Biochemist: The target is a response regulator receiver domain-containing protein from Algoriphagus.

Target sequence: MSESKKILVGEDSSIIINLTKNVLAFENYQMKAARNGKQVLEFLEKEPFDLILMDISMPVMDGVECTRLIRSHSNPAVSKLPIIAISGNIHNYTPEEFRRLGFDDFIQKPLDYDKVLATVKKILS

Starting minibinder: SFLERFGKYLSPRQRVLYDAFMEAKRSGASPKELRAARAAFLLALRKVPDERIRREMYAFFQRDVGDLLQ

Computed backbone of the complex, before any changes:
């Protein structure tokens, strides 16, 4: 059997973390949650991941600053990780702007978890 | 209850979303968290194929389950 994919989720809400974990489990994706951008970076130093779901509006270090630091990382296994932005309506970025910021795709809140799974599958395929 | 009347129309993934909202409500989650969990479930309900069932589920949910101000 191939090893299941592992997803790092930047999200500060315990309710949304648990919900996302349970939804990702339908596709046998493993998940780890980071509650801010600093913790995202800390986990990337400790273990490998296949994709990041990044809430842009995290406390302490937001997802845009966090992504900039990831893309400048010296290790290509980190700097080239697929990153999907999760953004609310107050973040009026075009797809081109998200790409320039270092994101591979985005999902607008409120979260449609079928779309979340489809987007993750597309990128990991 | 909602599940007694409509549970057979929910996919397993839709049921996870319902359960997450009910747990958030029961545990006294923040208004922001409640709105997020509720919105995720309501978006999933839009995908139930039968329009009449969707409308009935939504009406029942709004009246008896999803009231965030109570």

Structural biologist: Every structure and outcome here is computed by prediction, and none is measured in an assay.

Biochemist: Would the P12A+A37P+A40L variant be a stronger or weaker candidate for binding?

Structural biologist: Much weaker, the predictions say. Originally, binder Pro12 rests on target Phe26, binder Ala37 grazes target Ile15 and Ile16, and binder Ala40 meets target Tyr113. The variant cannot be placed reliably. Proline may disrupt helix 3, or leucine may crowd the interface, but the effects are inseparable here.

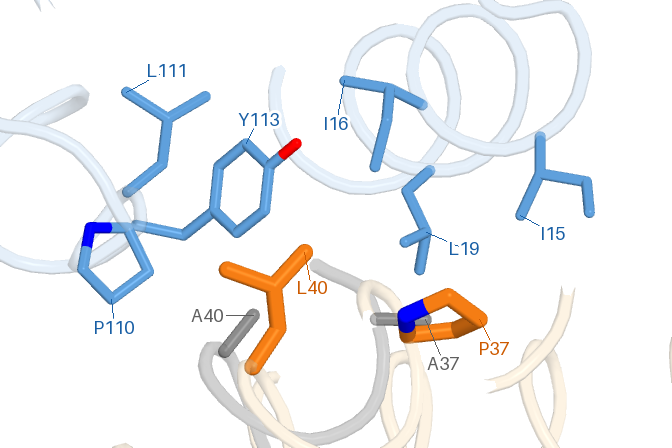
A40L and A37P near target Ile15, Ile16 and Tyr113, with old side chains gray, new ones orange and target residues blue. Here and below, any dashes link polar atoms that lie close in one sampled model; some don't hold up in repeat predictions, and the text doesn't count them.

Biochemist: Before I order A20L+A24E+A36H, does it hurt binding?

Structural biologist: No, it's predicted to be essentially neutral. Binder Leu20 extends alanine's contact with target Leu19 to Asn18 and Asn22, while binder Glu24 and His36 keep target Ile15 and Ile16, respectively. However, binder Leu17 leaves target Leu19, and binder Glu33 leaves target Ser13. Gains and losses may cancel.

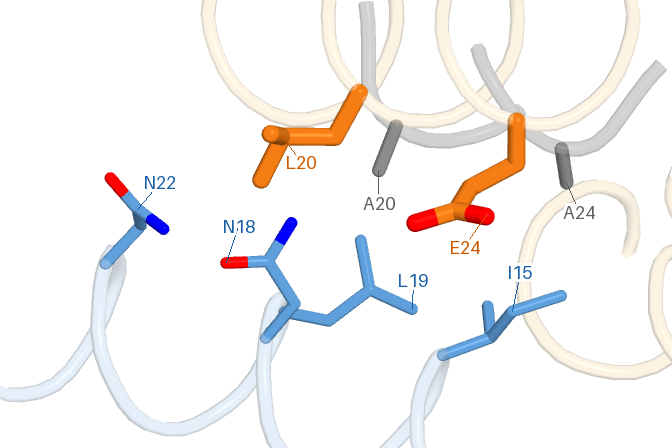
A20L and A24E beside target Ile15, Asn18, Leu19 and Asn22.

Biochemist: Up, down or flat: how does K47R affect binding?

Structural biologist: Up, by prediction, so it becomes the current lead. Like the lysine, binder Arg47 on helix 3 forms salt bridges with target Asp112 and Asp114. With the partners unchanged, I can only infer that arginine's broad guanidinium group spans those carboxylates better.

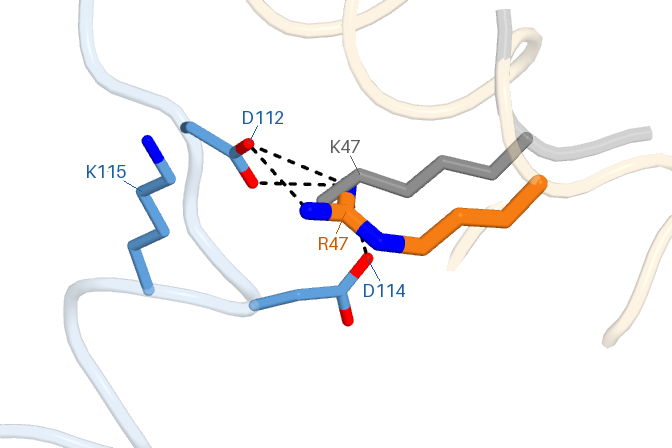
K47R with target Asp112, Asp114 and Lys115.

Biochemist: Compared with the current lead, does P31L+A39S+F60Y improve binding?

Structural biologist: No, modelled binding is on a par, so we keep the current lead. Binder positions 31 and 60 have no consistent target partner before or after, and binder Ser39 lies against target Pro110 as alanine does.

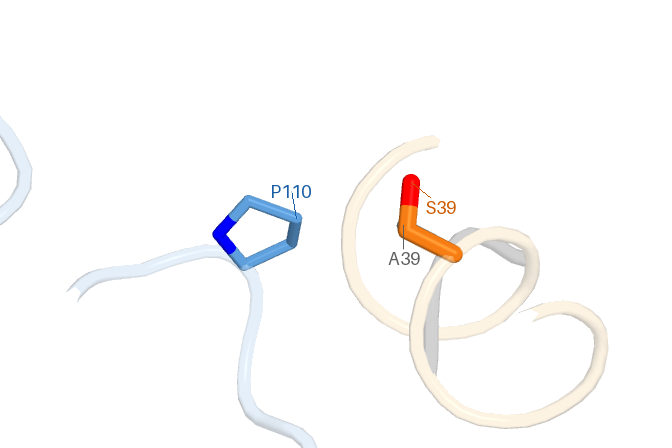
A39S beside target Pro110.

Biochemist: Weaker or stronger: the binder with P12L+A29G+E33N?

Structural biologist: Far weaker, as computed. Binder Leu12 keeps target Phe26, and binder Asn33 retains the hydrogen bond to target Ser13, though with less packing there. Without its methyl group, binder loop residue 29 only brushes target Ile15, and binder Leu17 loses target Leu19. Thinner packing may contribute, but no single substitution can be blamed.

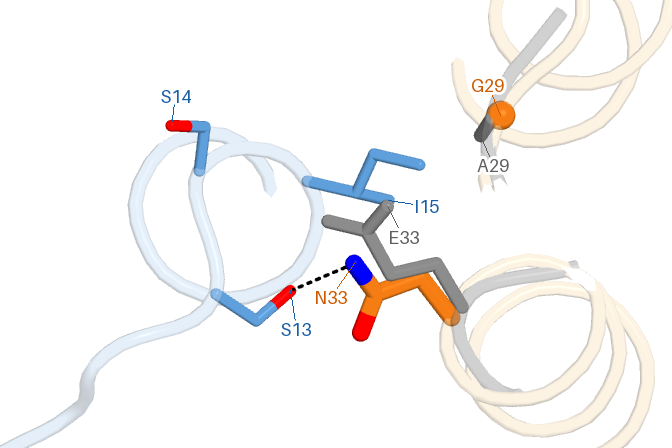
E33N and A29G near target Ser13, Ser14 and Ile15.

Biochemist: Does V16A+E33D+A40K reduce affinity?

Structural biologist: Yes, predicted affinity drops sharply, and no dependable complex emerges. Shortening binder Val16 and Glu33 could pull them away from target Phe26 and Ser13, respectively. Lysine at binder position 40 also puts a long, charged chain where a methyl meets target Tyr113.

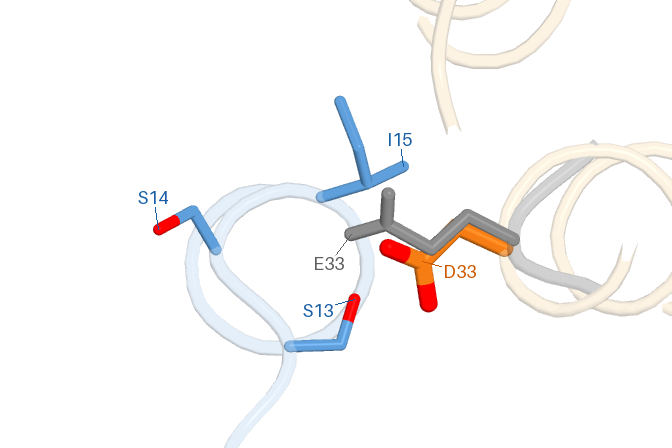
E33D, laid onto the earlier design's pose, near target Ser13, Ser14 and Ile15.

Biochemist: Is R13F+E33P+A40Q a stronger or weaker candidate?

Structural biologist: A much weaker one in the model, with its position on the target uncertain. Phenylalanine cannot replace binder Arg13's salt bridge to target Asp114, proline lacks binder Glu33's hydrogen-bonding side chain, and glutamine enlarges binder position 40. Any of these could matter.

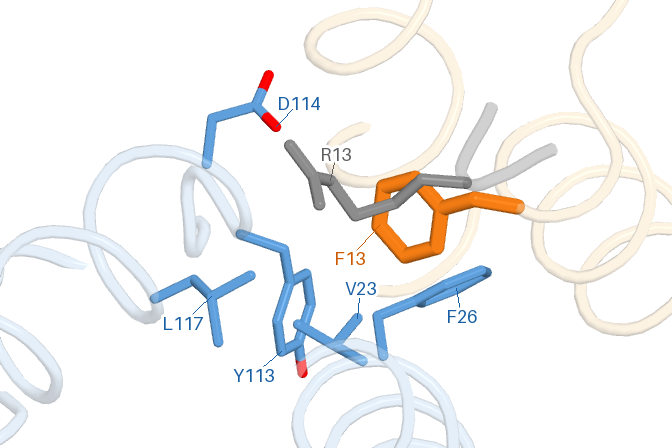
R13F near target Phe26, Tyr113, Asp114 and Leu117.

Biochemist: Would V16I hurt binding?

Structural biologist: Yes, binding is expected to suffer, so it isn't kept. Binder Ile16 on helix 2 touches target Phe26 as valine does, but binder Arg13 loses its contact with that ring. The extra carbon may disturb the fit without gaining a partner.

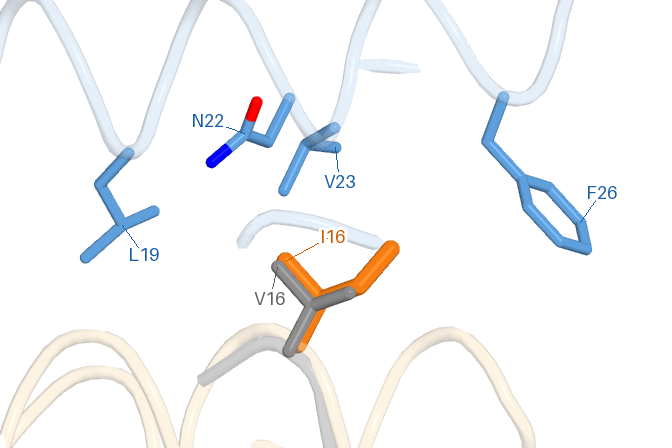
V16I beside target Leu19, Asn22, Val23 and Phe26.

Biochemist: And V16I+A20G+E23D: up, down or flat?

Structural biologist: Up, in the predictions, and these substitutions join K47R in the current lead. Binder Ile16 now reaches target Asn22 as well as Phe26, while binder Arg13 trades Phe26 for a salt bridge with target Glu27. Binder Gly20 only skims target Leu19, which binder Leu17 also leaves, and binder position 23 still has no regular partner.

Since V16I alone fares worse, its context matters. Glycine may let helix 2 settle differently around the isoleucine, though A20G and E23D aren't separated.

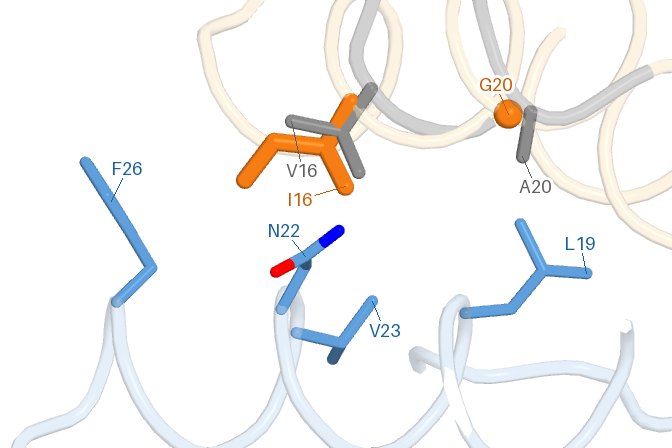
V16I and A20G with target Leu19, Asn22, Val23 and Phe26.

Biochemist: Does A39D improve on the current lead?

Structural biologist: No, computed binding is comparable, and the current lead stands. Binder Asp39 keeps alanine's contact with target Pro110. With serine also tolerated, this position may be exposed enough to accept small polar groups.

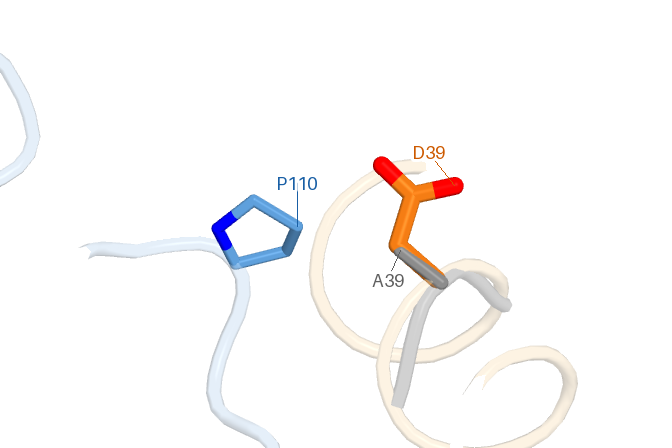
A39D next to target Pro110.

Biochemist: Weaker or stronger with P12I+L17M+A24M?

Structural biologist: Much weaker by prediction, with no trustworthy binding arrangement. In the current lead, binder Pro12, Leu17 and Ala24 meet target Phe26, Tyr113 and Ile15, respectively. The replacements are all hydrophobic, so shape may matter along helix 2, but I can't say which is responsible.

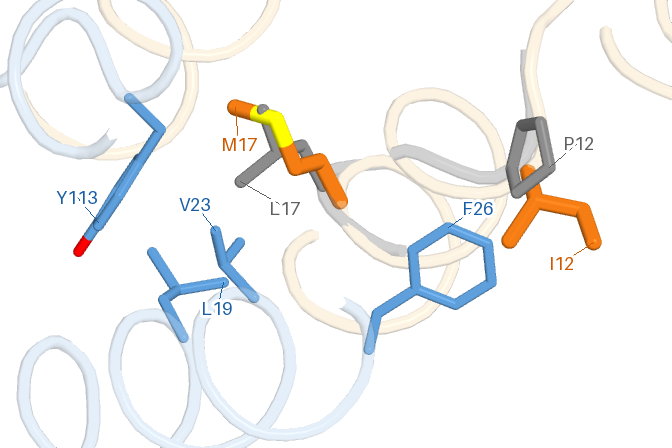
L17M and P12I, laid onto the earlier design's pose, near target Leu19, Val23, Phe26 and Tyr113.

Biochemist: Does A29F lower affinity?

Structural biologist: No, it leaves predicted affinity about as is and isn't adopted. Binder Phe29 stays against target Ile15. Binder Arg13 gains target Tyr113 and binder Leu17 regains target Leu19, but binder Glu33 loses target Ile15 and its hydrogen bond to Ser13. It looks like an even exchange.

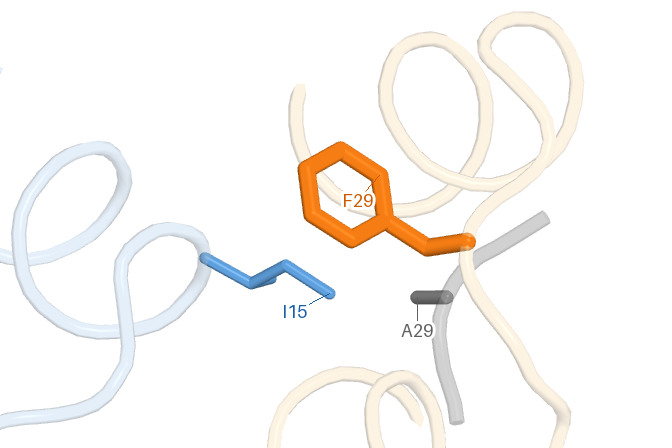
A29F beside target Ile15.

Biochemist: Would K25V make a stronger or weaker candidate?

Structural biologist: Neither; it seems equivalent in the model. Binder position 25 on helix 2 doesn't engage the target as lysine or valine, which probably explains why losing the charge matters little.

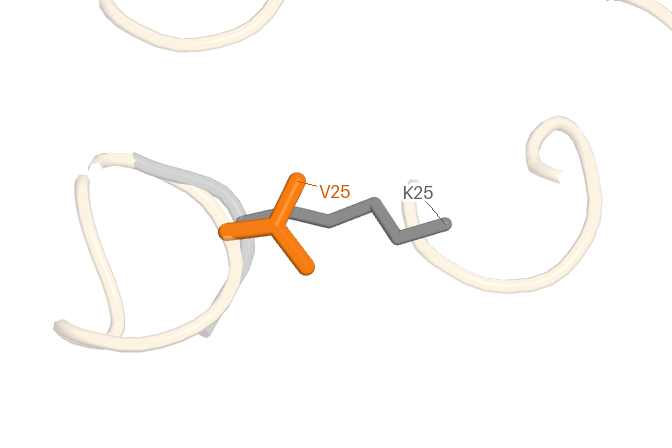
K25V, with no target residue close enough to draw.

Biochemist: Before A40L goes on the order sheet by itself, does it hurt binding?

Structural biologist: Yes, modelled binding suffers badly. Binder Leu40 adds target Pro110 and Leu111 to alanine's Tyr113 contact, and binder Ile16 and Leu17 gain target Val23 and Leu19, respectively. Yet binder Ala39 loses target Pro110, binder Ala29 loses target Ile15, and binder Glu33's hydrogen bond to target Ser13 breaks.

I infer that the bulk wedges helix 3 out of place. That fits the earlier combinations with leucine, lysine or glutamine here.

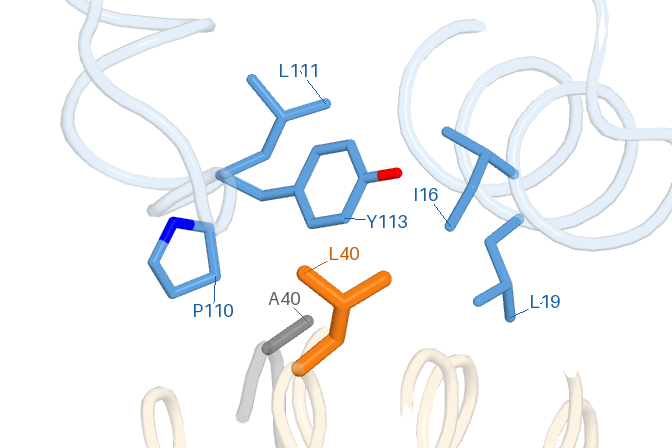
A40L among target Ile16, Leu19, Pro110, Leu111 and Tyr113.

Biochemist: Up, down or flat for I16Y?

Structural biologist: Down, as predicted, so isoleucine stays. Binder Tyr16 keeps target Asn22 and Phe26, adds Leu19, and hydrogen bonds to Asn22 and the Asn18 backbone. Binder Arg13 also recovers target Phe26. These contacts don't explain the decline; perhaps the ring is awkward to accommodate.

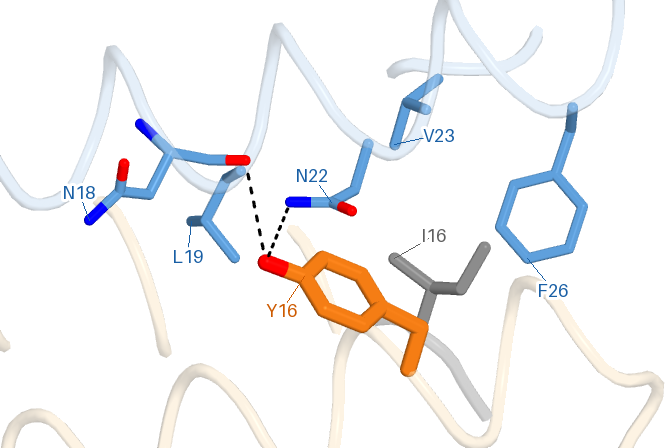
I16Y with target Asn18, Leu19, Asn22 and Phe26.

Biochemist: Relative to the current lead, does S27R bind better?

Structural biologist: No, it's expected to bind about equally. Binder Ser27 on helix 2 only just reaches target Ile15, and arginine finds no lasting partner, so there seems little to lose or gain.

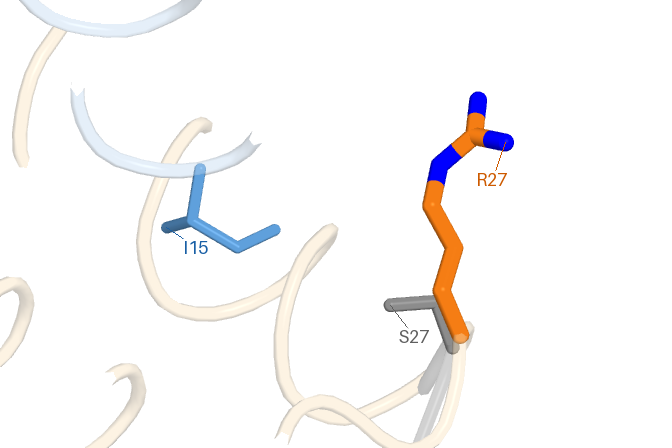
S27R near target Ile15.

Biochemist: Weaker or stronger with D23E+R47G+E51P?

Structural biologist: Neither, according to the prediction, so the current lead is unchanged. Binder Gly47 gives up the salt bridges to target Asp112 and Asp114, binder positions 23 and 51 remain without consistent partners, and binder Leu17 gains target Val23. Given arginine's earlier benefit, the contacts don't readily explain this. The accompanying substitutions may compensate, but those bridges appear dispensable in this combination.

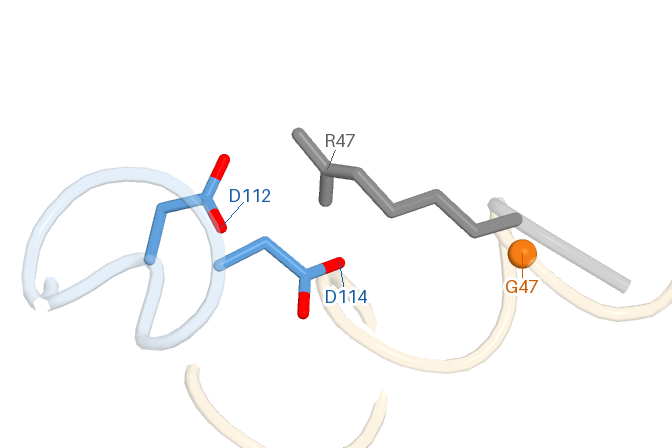
R47G beside target Asp112 and Asp114.

Biochemist: Does L10M reduce affinity?

Structural biologist: No, computed affinity stays much the same. Binder position 10 lies in a loop, and neither hydrophobic side chain maintains contact with the target.

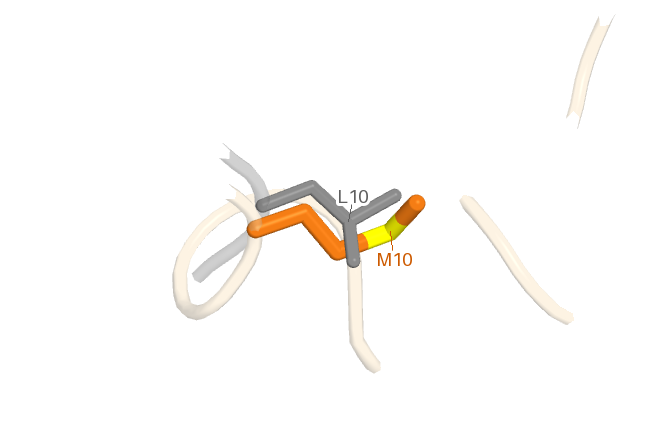
L10M, with no target residue near enough to show.

Biochemist: Would L17T+A40F+R47H be a stronger or weaker candidate?

Structural biologist: Far weaker, the model suggests, and it finds no convincing placement. Binder Leu17 and Ala40 both meet target Tyr113 in the current lead; threonine shrinks one and phenylalanine greatly enlarges the other. Histidine is also a poor stand-in for binder Arg47's charge. Crowding at position 40 would fit the A40L result, though it isn't isolated here.

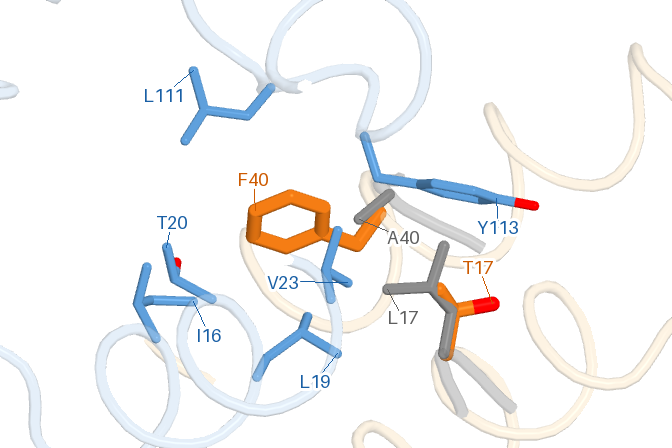
A40F and L17T near target Ile16, Leu19, Leu111 and Tyr113.

Biochemist: Which design is best overall?

Structural biologist: The one carrying V16I+A20G+E23D+K47R. It is predicted to bind better than the starting design, with a confidently modelled interface.

Its sequence: SFLERFGKYLSPRQRILYDGFMDAKRSGASPKELRAARAAFLLALRRVPDERIRREMYAFFQRDVGDLLQ

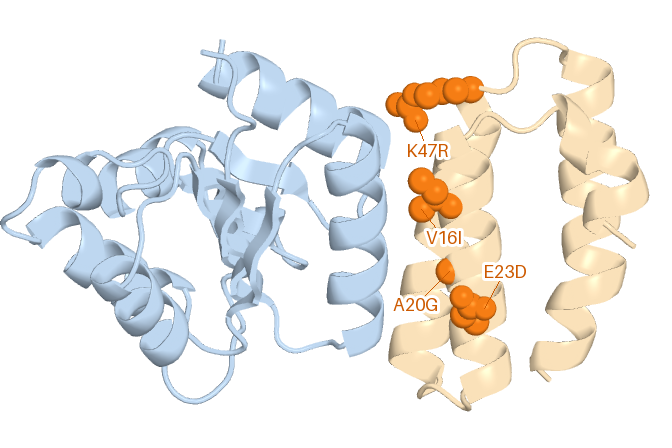
The whole final complex, with the target pale blue, the binder pale orange and side chains that differ from the start as orange spheres.

Biochemist: What does this target want from a binder?

Structural biologist: The predictions favor a close, largely nonpolar fit from binder helices 2 and 3. Binder Pro12 and Ile16 cover target Phe26, with isoleucine favored only alongside A20G+E23D. Binder Leu17 and Ala40 meet target Tyr113, binder Ala24 and Ala29 meet target Ile15, and binder Leu43 and a small residue at 39 rest against target Pro110.

Around that, they favor complementary polar groups. Binder Arg13 pairs with target Glu27 and Asp114, and binder Glu33 hydrogen bonds to target Ser13, though some neutral variants lose that bond. At binder position 47, arginine outperforms lysine opposite target Asp112 and Asp114, without appearing essential.

Above all, the predictions argue against enlarging binder Ala40, since every larger residue tried there accompanies a steep decline. They also disfavor tyrosine at binder position 16. Replacing binder Pro12 or Glu33 looks risky, though that evidence comes only from combinations. A side chain that touches more of this target is not necessarily predicted to bind it better.